Scientist: The target is a YwqK family antitoxin from Fusobacterium hwasookii: MYYPSGKLQSVANFKHGVLDGLQKDYTEDGKLLRELPFKYNQVNGLAKFYNEQTGKLEYETVYVDNMREGLSKKYYPSGKLLSEVIFKKDKEEGILKAYYESGKPQGEIPYKNGLIHGTVKRYDETGKVVEQVTYKDGKEVK

The starting design is a 76-residue minibinder: MSEFRRYEREFREYYERLRAEGMDPEEAERRAEEEMRRRLLPLDEELYRHVRTYFRQGALDYALERLEEILERRRR

In silico complex, binder last:
């Protein structure tokens, strides 16, 4: 698939008339935007998303049959892990963990069925919990 | 055509308006995705899928900002 300018927009793989294999999408100026693994016309596997300014991997997300299902990660420009969370059927489930660029824990945001549920925590770089607040079903518990 | 990039921008702008009105990012994202599905799925399922996939990285998009925002509200 091509932009109106004639520049390459997407390269896709097909088996038996359906998307099967890696699809790569590009900006008009030729930078890789994302890599989408297809199986039977559905995104299935580890999808990768690149920052169009730096060209570096920014996100990677596990998909099953077009839905986020499993581990997802965001990276600092340095390549160090910034955050991670598990999705179940496109909704956050479990603790989103965020990190300082040093790799030390920065915070935790617990999710249940896509809503904040549990104790949100912030750490300083020594590992001490310095702030916390509790949520239930997306609302602060006072 | 670069329609997926145009729609991606449009739905991000819609999301940002909901955020500016005070809606939490989780709900704003759901509302934007609902609007995206309503408008795009009947037109072109592949277009809808592309826009949705690129638009949404969920809590990863706003993790550090969300952490600070939640804790800042408590300090008020």
């Amino acid at each position: 698939m091509y932009y109106p300018s004639g520049k390459l927009q997407s390269v896709a793989n097909f088996k038996h008339g359906v998307l099967d294999g890696l699809q790569k999408d590009y900006t008009e100026d030729g930078k890789l935007l994302r890599e989408l693994p297809f199986k039977y016309n559905q995104v299935n596997g580890l999808a990768k998303f690149y920052n169009e300014q730096t060209g570096k991997l920014e996100y990677e997300t596990v998909y099953v049959d077009n839905m986020r299902e499993g581990l997802s990660k965001k990276y600092y420009p340095s390549g160090k892990l910034l955050s991670e969370v598990i999705f179940k059927k496109d909704k956050e489930e479990g603790i989103l963990k965020a990190y300082y660029e040093s790799g030390k824990p920065q915070g935790e945001i617990p999710y249940k069925n896509g809503l904040i549920h549990g104790t949100v925590k912030r750490y300083d770089e020594t590992g001490k919990v310095v702030e916390q607040v509790t949520y239930k079903d997306g609302k602060e518990v006072k | 055509m670069s329609e997926f990039r145009r729609y991606e921008r449009e739905f991000r702008e819609y999301y940002e308006r909901l955020r500016a009105e005070g809606m939490d990012p989780e709900e704003a994202e759901r509302r934007a995705e609902e609007e995206m599905r309503r408008r795009l799925l009947p037109l072109d399922e592949e277009l809808y899928r592309h826009v949705r996939t690129y638009f949404r990285q969920g809590a990863l998009d706003y993790a550090l900002e969300r952490l600070e925002e939640i804790l800042e509200r408590r300090r008020r």

Where do they meet?

Colleague: Mainly along the target's strands. Binder helix 3 and the following loop lie near target Arg34, Phe49 and Tyr59, while helix 4 runs across target Leu96, Ile109, Val120 and Val133. All structures and binding effects here are computed, not measured. Each mutant is made from and compared with the reference, the best binder so far.

Scientist: Could R74K give the binder a tighter hold?

Colleague: No, the predicted hold stays similar. In helix 4, Arg74 hydrogen-bonds to the backbone of target Gln132 and rests against target Val133. Lysine only grazes that glutamine, suggesting that arginine's contacts add little overall.

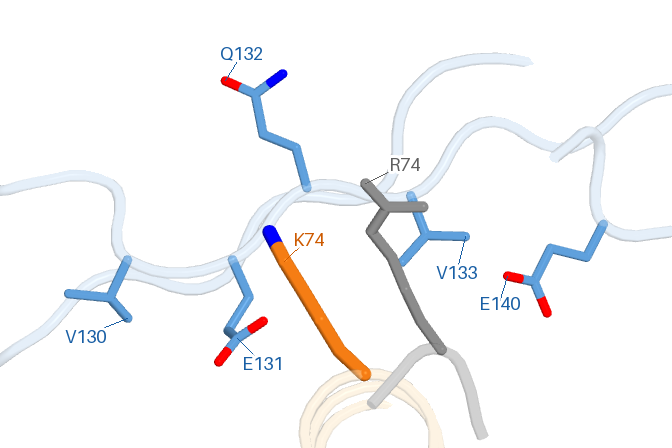
R74K near target Gln132 and Val133, with the old side chain gray, the new one orange and target residues blue. The close-ups each come from a single predicted structure, whose polar contacts are dashed; the description keeps to bonds found in a majority of the models.

Scientist: True or false: combining M1L, E33N, R52F and R56Y weakens binding.

Colleague: True, predicted binding is far weaker. Binder Met1 and Glu33 hardly reach the target, but Arg52 in helix 3 bonds to the backbone of target Asn66, and loop residue Arg56 lies against target Arg68 and Asp90. Losing the arginines may be the cost, though the mutant has no reliable placement to examine.

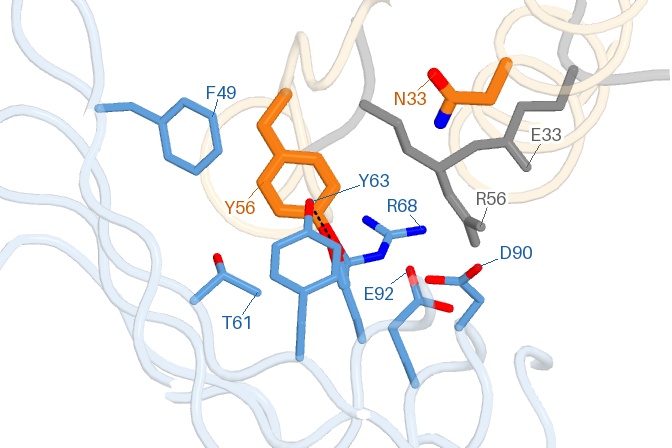
R56Y and E33N near target Tyr63, Arg68 and Asp90.

Scientist: Do R49I, H50N, L71F and R74A together sacrifice binding strength?

Colleague: No, predicted strength improves, and this mutant becomes the reference. In helix 3, Ile49 keeps contact with target Asn66 and adds target Phe38, while Asn50 preserves histidine's hydrogen bond to target Gln23. In helix 4, the broader Phe71 retains leucine's partners and adds target Val120, Lys121 and Val133, the last also touched by binder Ala74. Better nonpolar coverage may help, but no single mutation can take the credit.

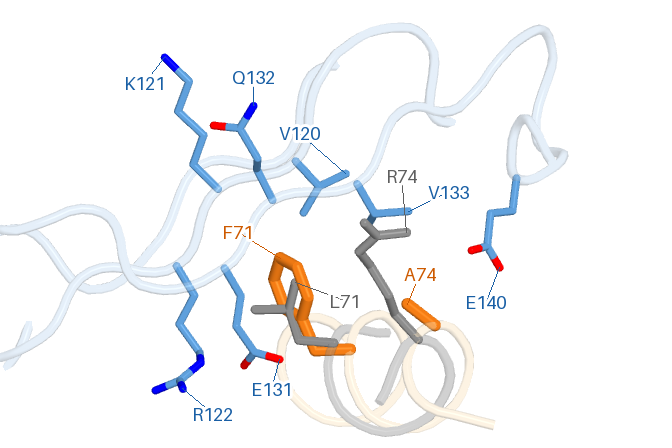
L71F and R74A near target Val120, Arg122 and Val133.

Scientist: Could R5K, R52E, R56S and A63G tighten the hold?

Colleague: No, the modelled hold is far looser, with no dependable arrangement. Binder Arg5 sits near a like charge, target Arg34, but Arg52 bonds to target Asn66, Arg56 to target Tyr63 and Asp90, and Ala63 touches target Leu96. Glutamate and serine probably cannot replace those bonds, and glycine may destabilize helix 4.

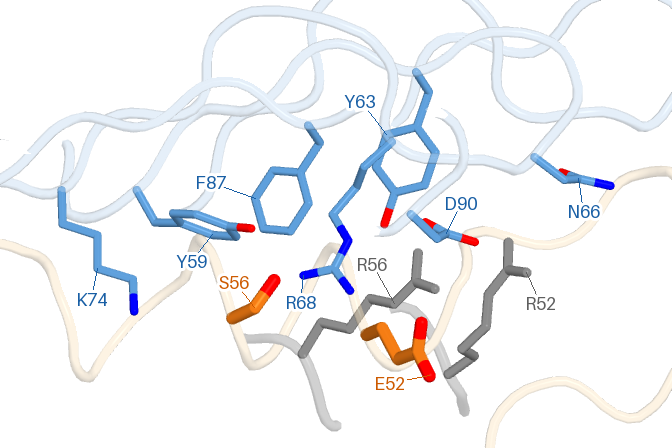
R56S and R52E laid onto the reference pose, near target Tyr63, Asn66 and Asp90.

Scientist: True or false: the mutant with M1K, R30Y, R52H and L67D binds less tightly.

Colleague: True, far less tightly by prediction, and its position is uncertain. Binder Met1 contacts target Gln9, Arg30 is peripheral, and Arg52 supplies its backbone bond. Leu67 in helix 4 covers target Gln106, Gly107 and Ile109, where burying aspartate's charge is a plausible penalty.

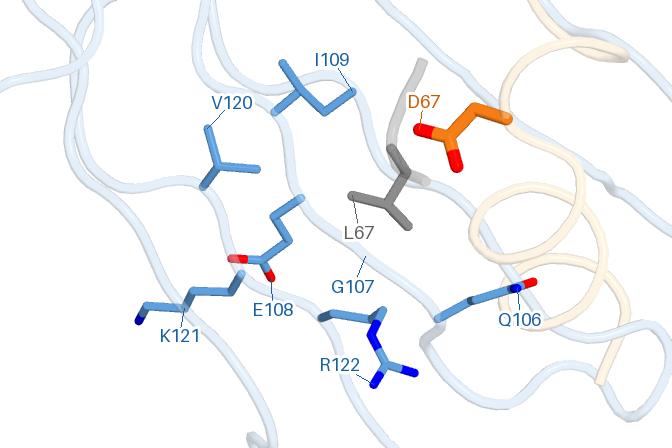
L67D laid onto the reference pose, near target Gln106, Gly107 and Ile109.

Scientist: Does combining M1Q, R30E, I70Y and A74M cost strength?

Colleague: Yes, the computed loss is large, and no trustworthy complex emerges. In the reference, Ile70 nestles among target Ile109, Ile116, Val120 and Tyr135, with Ala74 against target Val133. Larger side chains may crowd this face of helix 4, although the other two mutations could contribute.

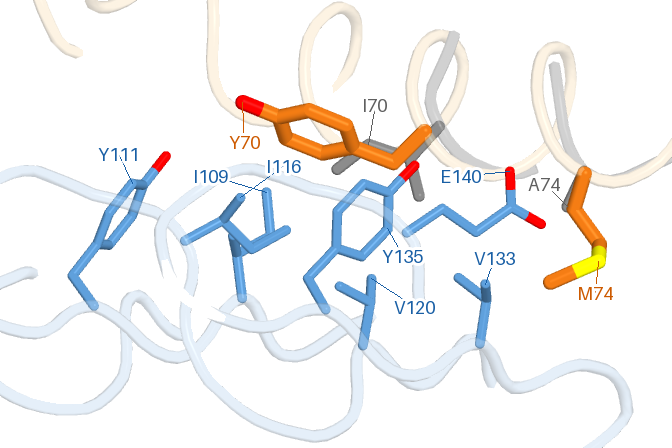
I70Y and A74M near target Ile116, Val133 and Tyr135.

Scientist: Could Y54L strengthen the grip?

Colleague: No, the expected grip is similar. Tyr54 in helix 3 lies against target Arg34 and hydrogen-bonds to it, whereas leucine just brushes it. A new bond from binder Tyr62 to target Glu92 may compensate.

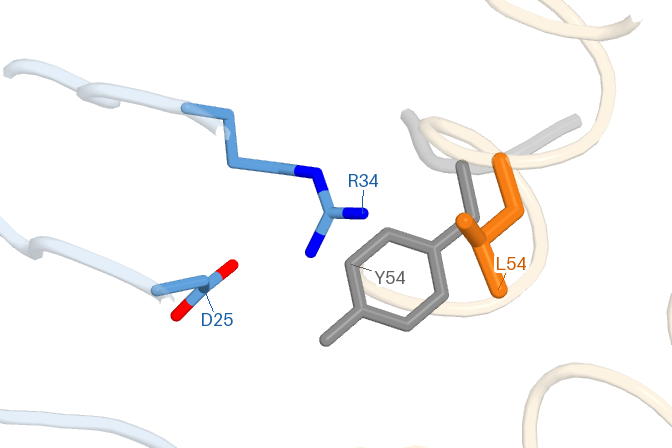
Y54L near target Asp25 and Arg34.

Scientist: True or false: I49R, N50H, R66E and A74R together weaken binding.

Colleague: True, predicted binding is much weaker, without a convincing placement. Three mutations restore starting residues. The other replaces Arg66, which leans on target Ile109 from helix 4, with a shorter, oppositely charged side chain. Its effect cannot be separated from the reversions.

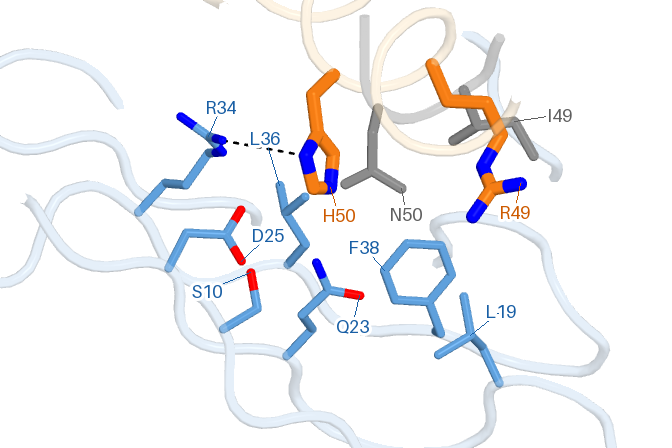
N50H and I49R near target Gln23, Arg34 and Phe38.

Scientist: Does F71L sacrifice strength?

Colleague: No, modelled strength is preserved. Leucine keeps target Arg122, Glu131 and Gln132 but gives up target Val120, Lys121 and Val133. The ring's extra reach therefore seems insufficient to explain the earlier gain. The reference keeps Phe71.

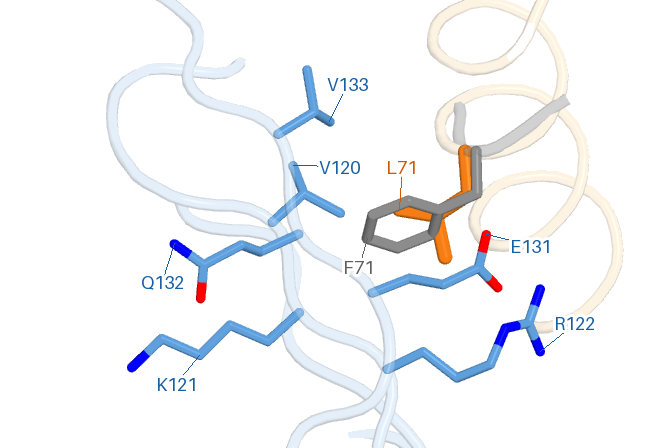
F71L near target Val120, Arg122 and Glu131.

Scientist: Could L60I give a tighter hold?

Colleague: No, the predicted hold is much the same. Early in helix 4, Leu60 touches target Tyr59. Isoleucine adds target Glu58 and Lys74, but either hydrophobic shape apparently serves.

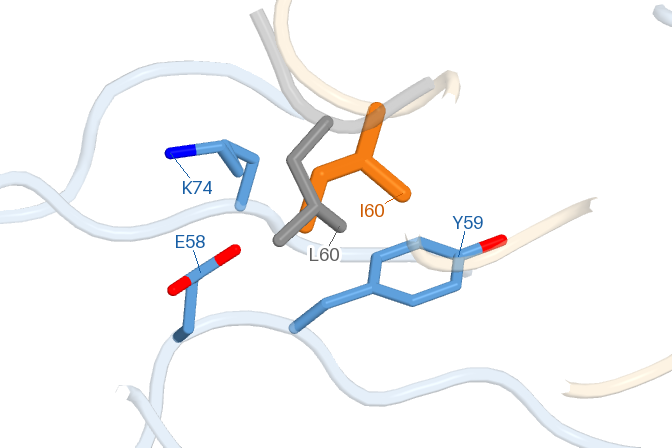
L60I near target Glu58, Tyr59 and Lys74.

Scientist: True or false: the mutant with E26D, T53L, L60M and A74R binds less tightly.

Colleague: True, and the computed drop is large. Binder Asp26 keeps the bond to target Tyr111 but approaches negatively charged target Glu92, and binder Ile70 loses target Ile109 and Ile116. These changes may outweigh the additions: binder Leu53 reaches target Val43 and Tyr63, Met60 reaches target Lys74, and Arg74 pairs with target Glu140.

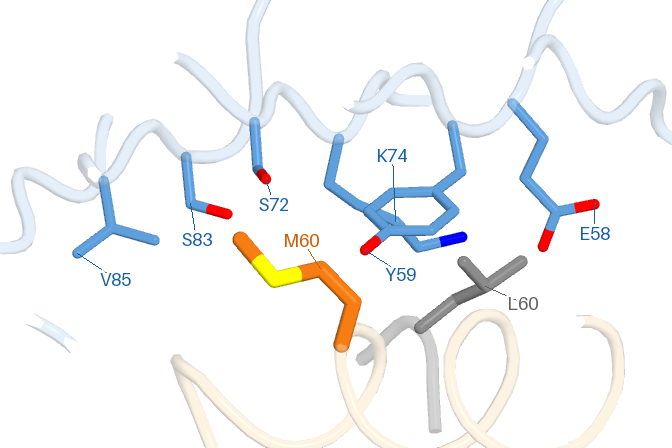
L60M near target Tyr59 and Lys74.

Scientist: Do Y54E, A59Q, R66Y and F71P cost binding strength?

Colleague: Yes, predicted strength falls sharply, and the binder shifts. Its Glu54 forms a salt bridge with target Arg34, Gln59 skims target Arg68, and Tyr66 trades target Ile109 for Ile116 and Tyr135. Pro71 retains only target Glu131. Lost packing and proline's disruption of helix 4 are likely contributors.

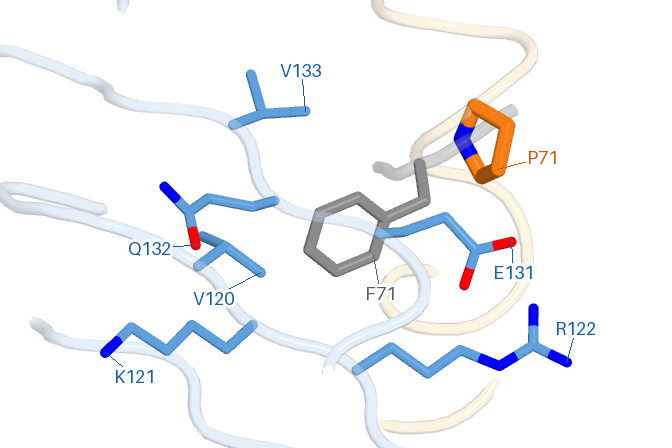
F71P near target Val120, Glu131 and Val133.

Scientist: Could L67I tighten the hold?

Colleague: No, the modelled hold stays similar. Isoleucine loses target Gln106 but still covers target Gly107 and Ile109, which appears to be enough.

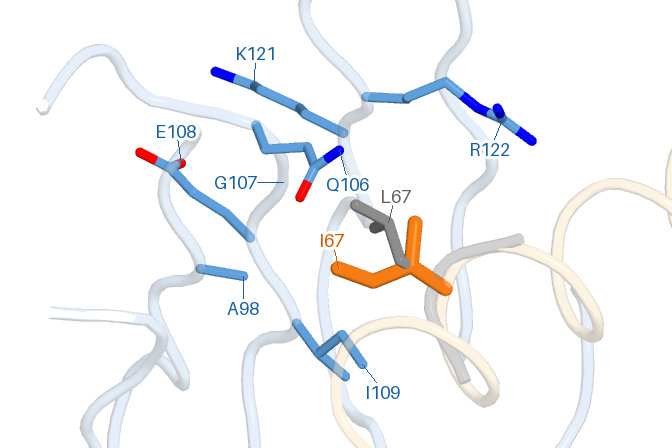
L67I near target Gln106, Gly107 and Ile109.

Scientist: True or false: S2T weakens binding.

Colleague: False; predicted binding is roughly equal. Near the binder's tip, Ser2 grazes target Gln9, and threonine adds only a faint touch on target Tyr3.

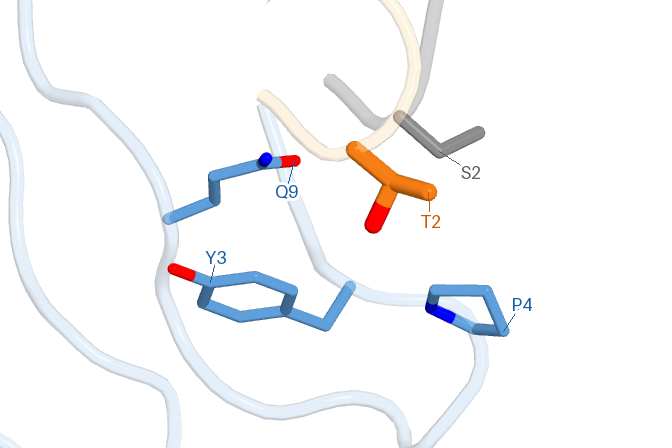
S2T near target Tyr3 and Gln9.

Scientist: Does A63S sacrifice strength?

Colleague: No, computed strength holds. Serine keeps alanine's contact with target Leu96 and adds a hydrogen bond to target Ser83. That bond may merely repay the cost of taking a hydroxyl out of water.

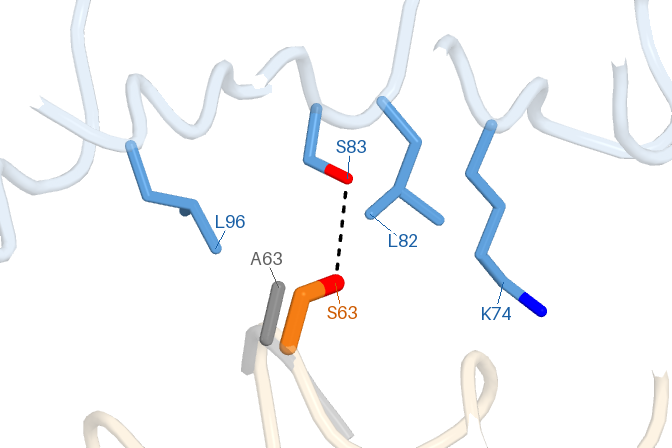
A63S near target Ser83 and Leu96.

Scientist: Could E26L, E29R, N50G and R52K improve the grip?

Colleague: No, the predicted grip is looser, and the binder moves. In helix 2, Leu26 touches target Gly114 instead of bonding to target Tyr111, while position 29 switches its salt bridge from target Arg68 to target Glu92. Binder Gly50 and Lys52 lose the bonds to target Gln23 and Asn66. Together, the original polar contacts probably help position the binder.

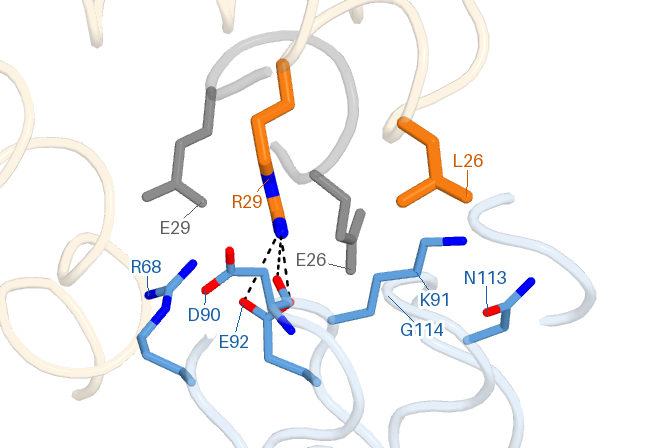
E26L and E29R near target Arg68, Glu92 and Gly114, with the old binder laid onto the new pose.

Scientist: True or false: combining E26A, L60I, F71L and A74R weakens binding.

Colleague: True, modelled binding is far weaker. L60I and F71L are each tolerated alone, so suspicion falls on the other two or on the combination. Binder Ala26 loses the bond to target Tyr111, and Arg74's salt bridge with target Glu140 does not rescue the mutant.

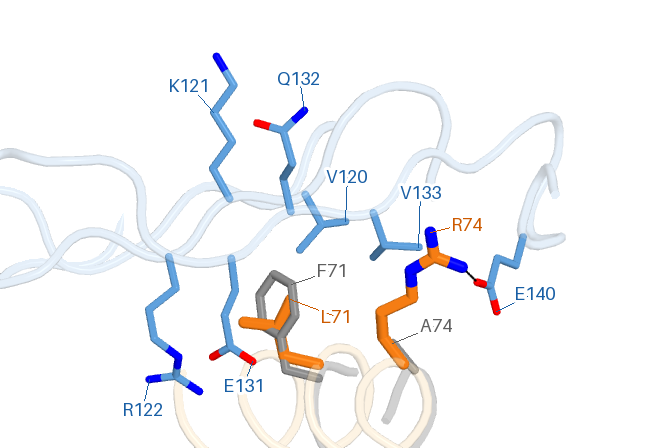
F71L and A74R near target Arg122, Val133 and Glu140.

Scientist: Does Q57K sacrifice strength?

Colleague: No, predicted strength improves greatly, making this the reference. In the loop before helix 4, Gln57 bonds to target Arg34 and touches target Phe49. Lysine gives up that bond and lies against both target Phe49 and Tyr59, whose aromatic rings may suit its long chain and positive charge. Elsewhere, binder Arg5 regains a salt bridge with target Glu52, while binder Glu29 loses one with target Arg68, so the effect may not be wholly local.

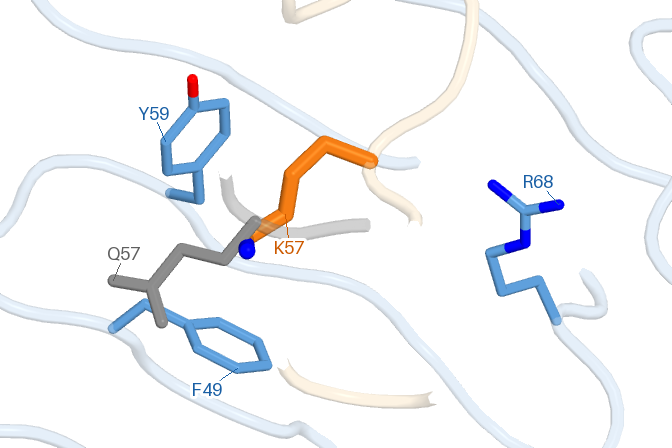
Q57K near target Phe49 and Tyr59, with the old binder laid onto the new pose.

Scientist: Could F71H give a tighter hold?

Colleague: No, the expected hold is far looser, with no reliable placement. Binder Phe71 spans target Val120 to Arg122 and Glu131 to Val133. Since leucine is tolerated in the previous reference, histidine's polarity seems a likelier problem than its smaller size.

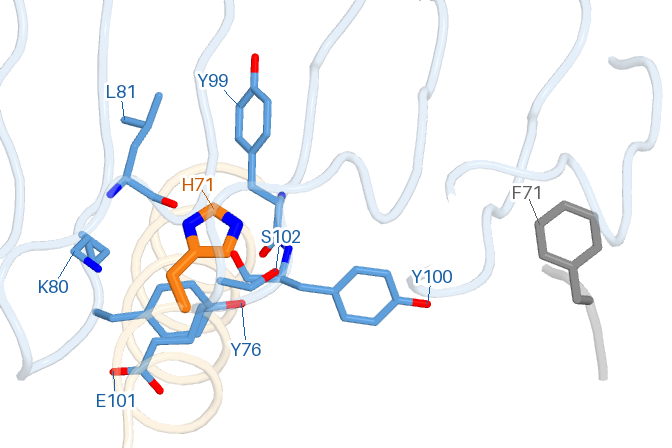
F71H laid onto the reference pose, with target Tyr76, Tyr99 and Tyr100 drawn.

Scientist: Which design is best overall?

Colleague: The one carrying R49I, H50N, Q57K, L71F and R74A, predicted to bind far better than the start: MSEFRRYEREFREYYERLRAEGMDPEEAERRAEEEMRRRLLPLDEELYINVRTYFRKGALDYALERLEEIFERARR

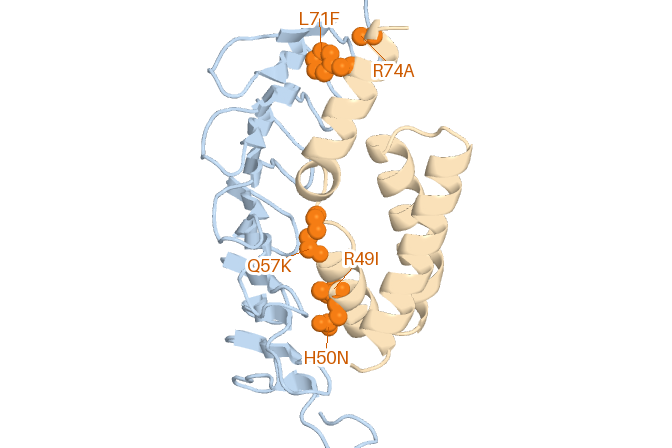
The final complex, with the target pale blue, the binder pale orange and side chains that differ from the start as orange spheres.

Scientist: What does this target want from a binder?

Colleague: The predictions favor lysine at binder position 57, against target Phe49 and Tyr59, the clearest single gain. They also favor a nonpolar face on helix 4: leucine or isoleucine at 60 and 67, and phenylalanine or leucine at 71. Alanine or serine fits at 63.

Evidence from grouped mutations is less certain, but supports keeping binder Ile49, Arg66, Ile70 and a small Ala74. It also supports the polar links from binder Glu26, Asn50, Arg52 and Arg56 to target Tyr111, Gln23, Asn66 and Asp90, respectively. The predictions argue against histidine at 71 and, more tentatively, proline there, aspartate at 67, and extra bulk at 70 and 74.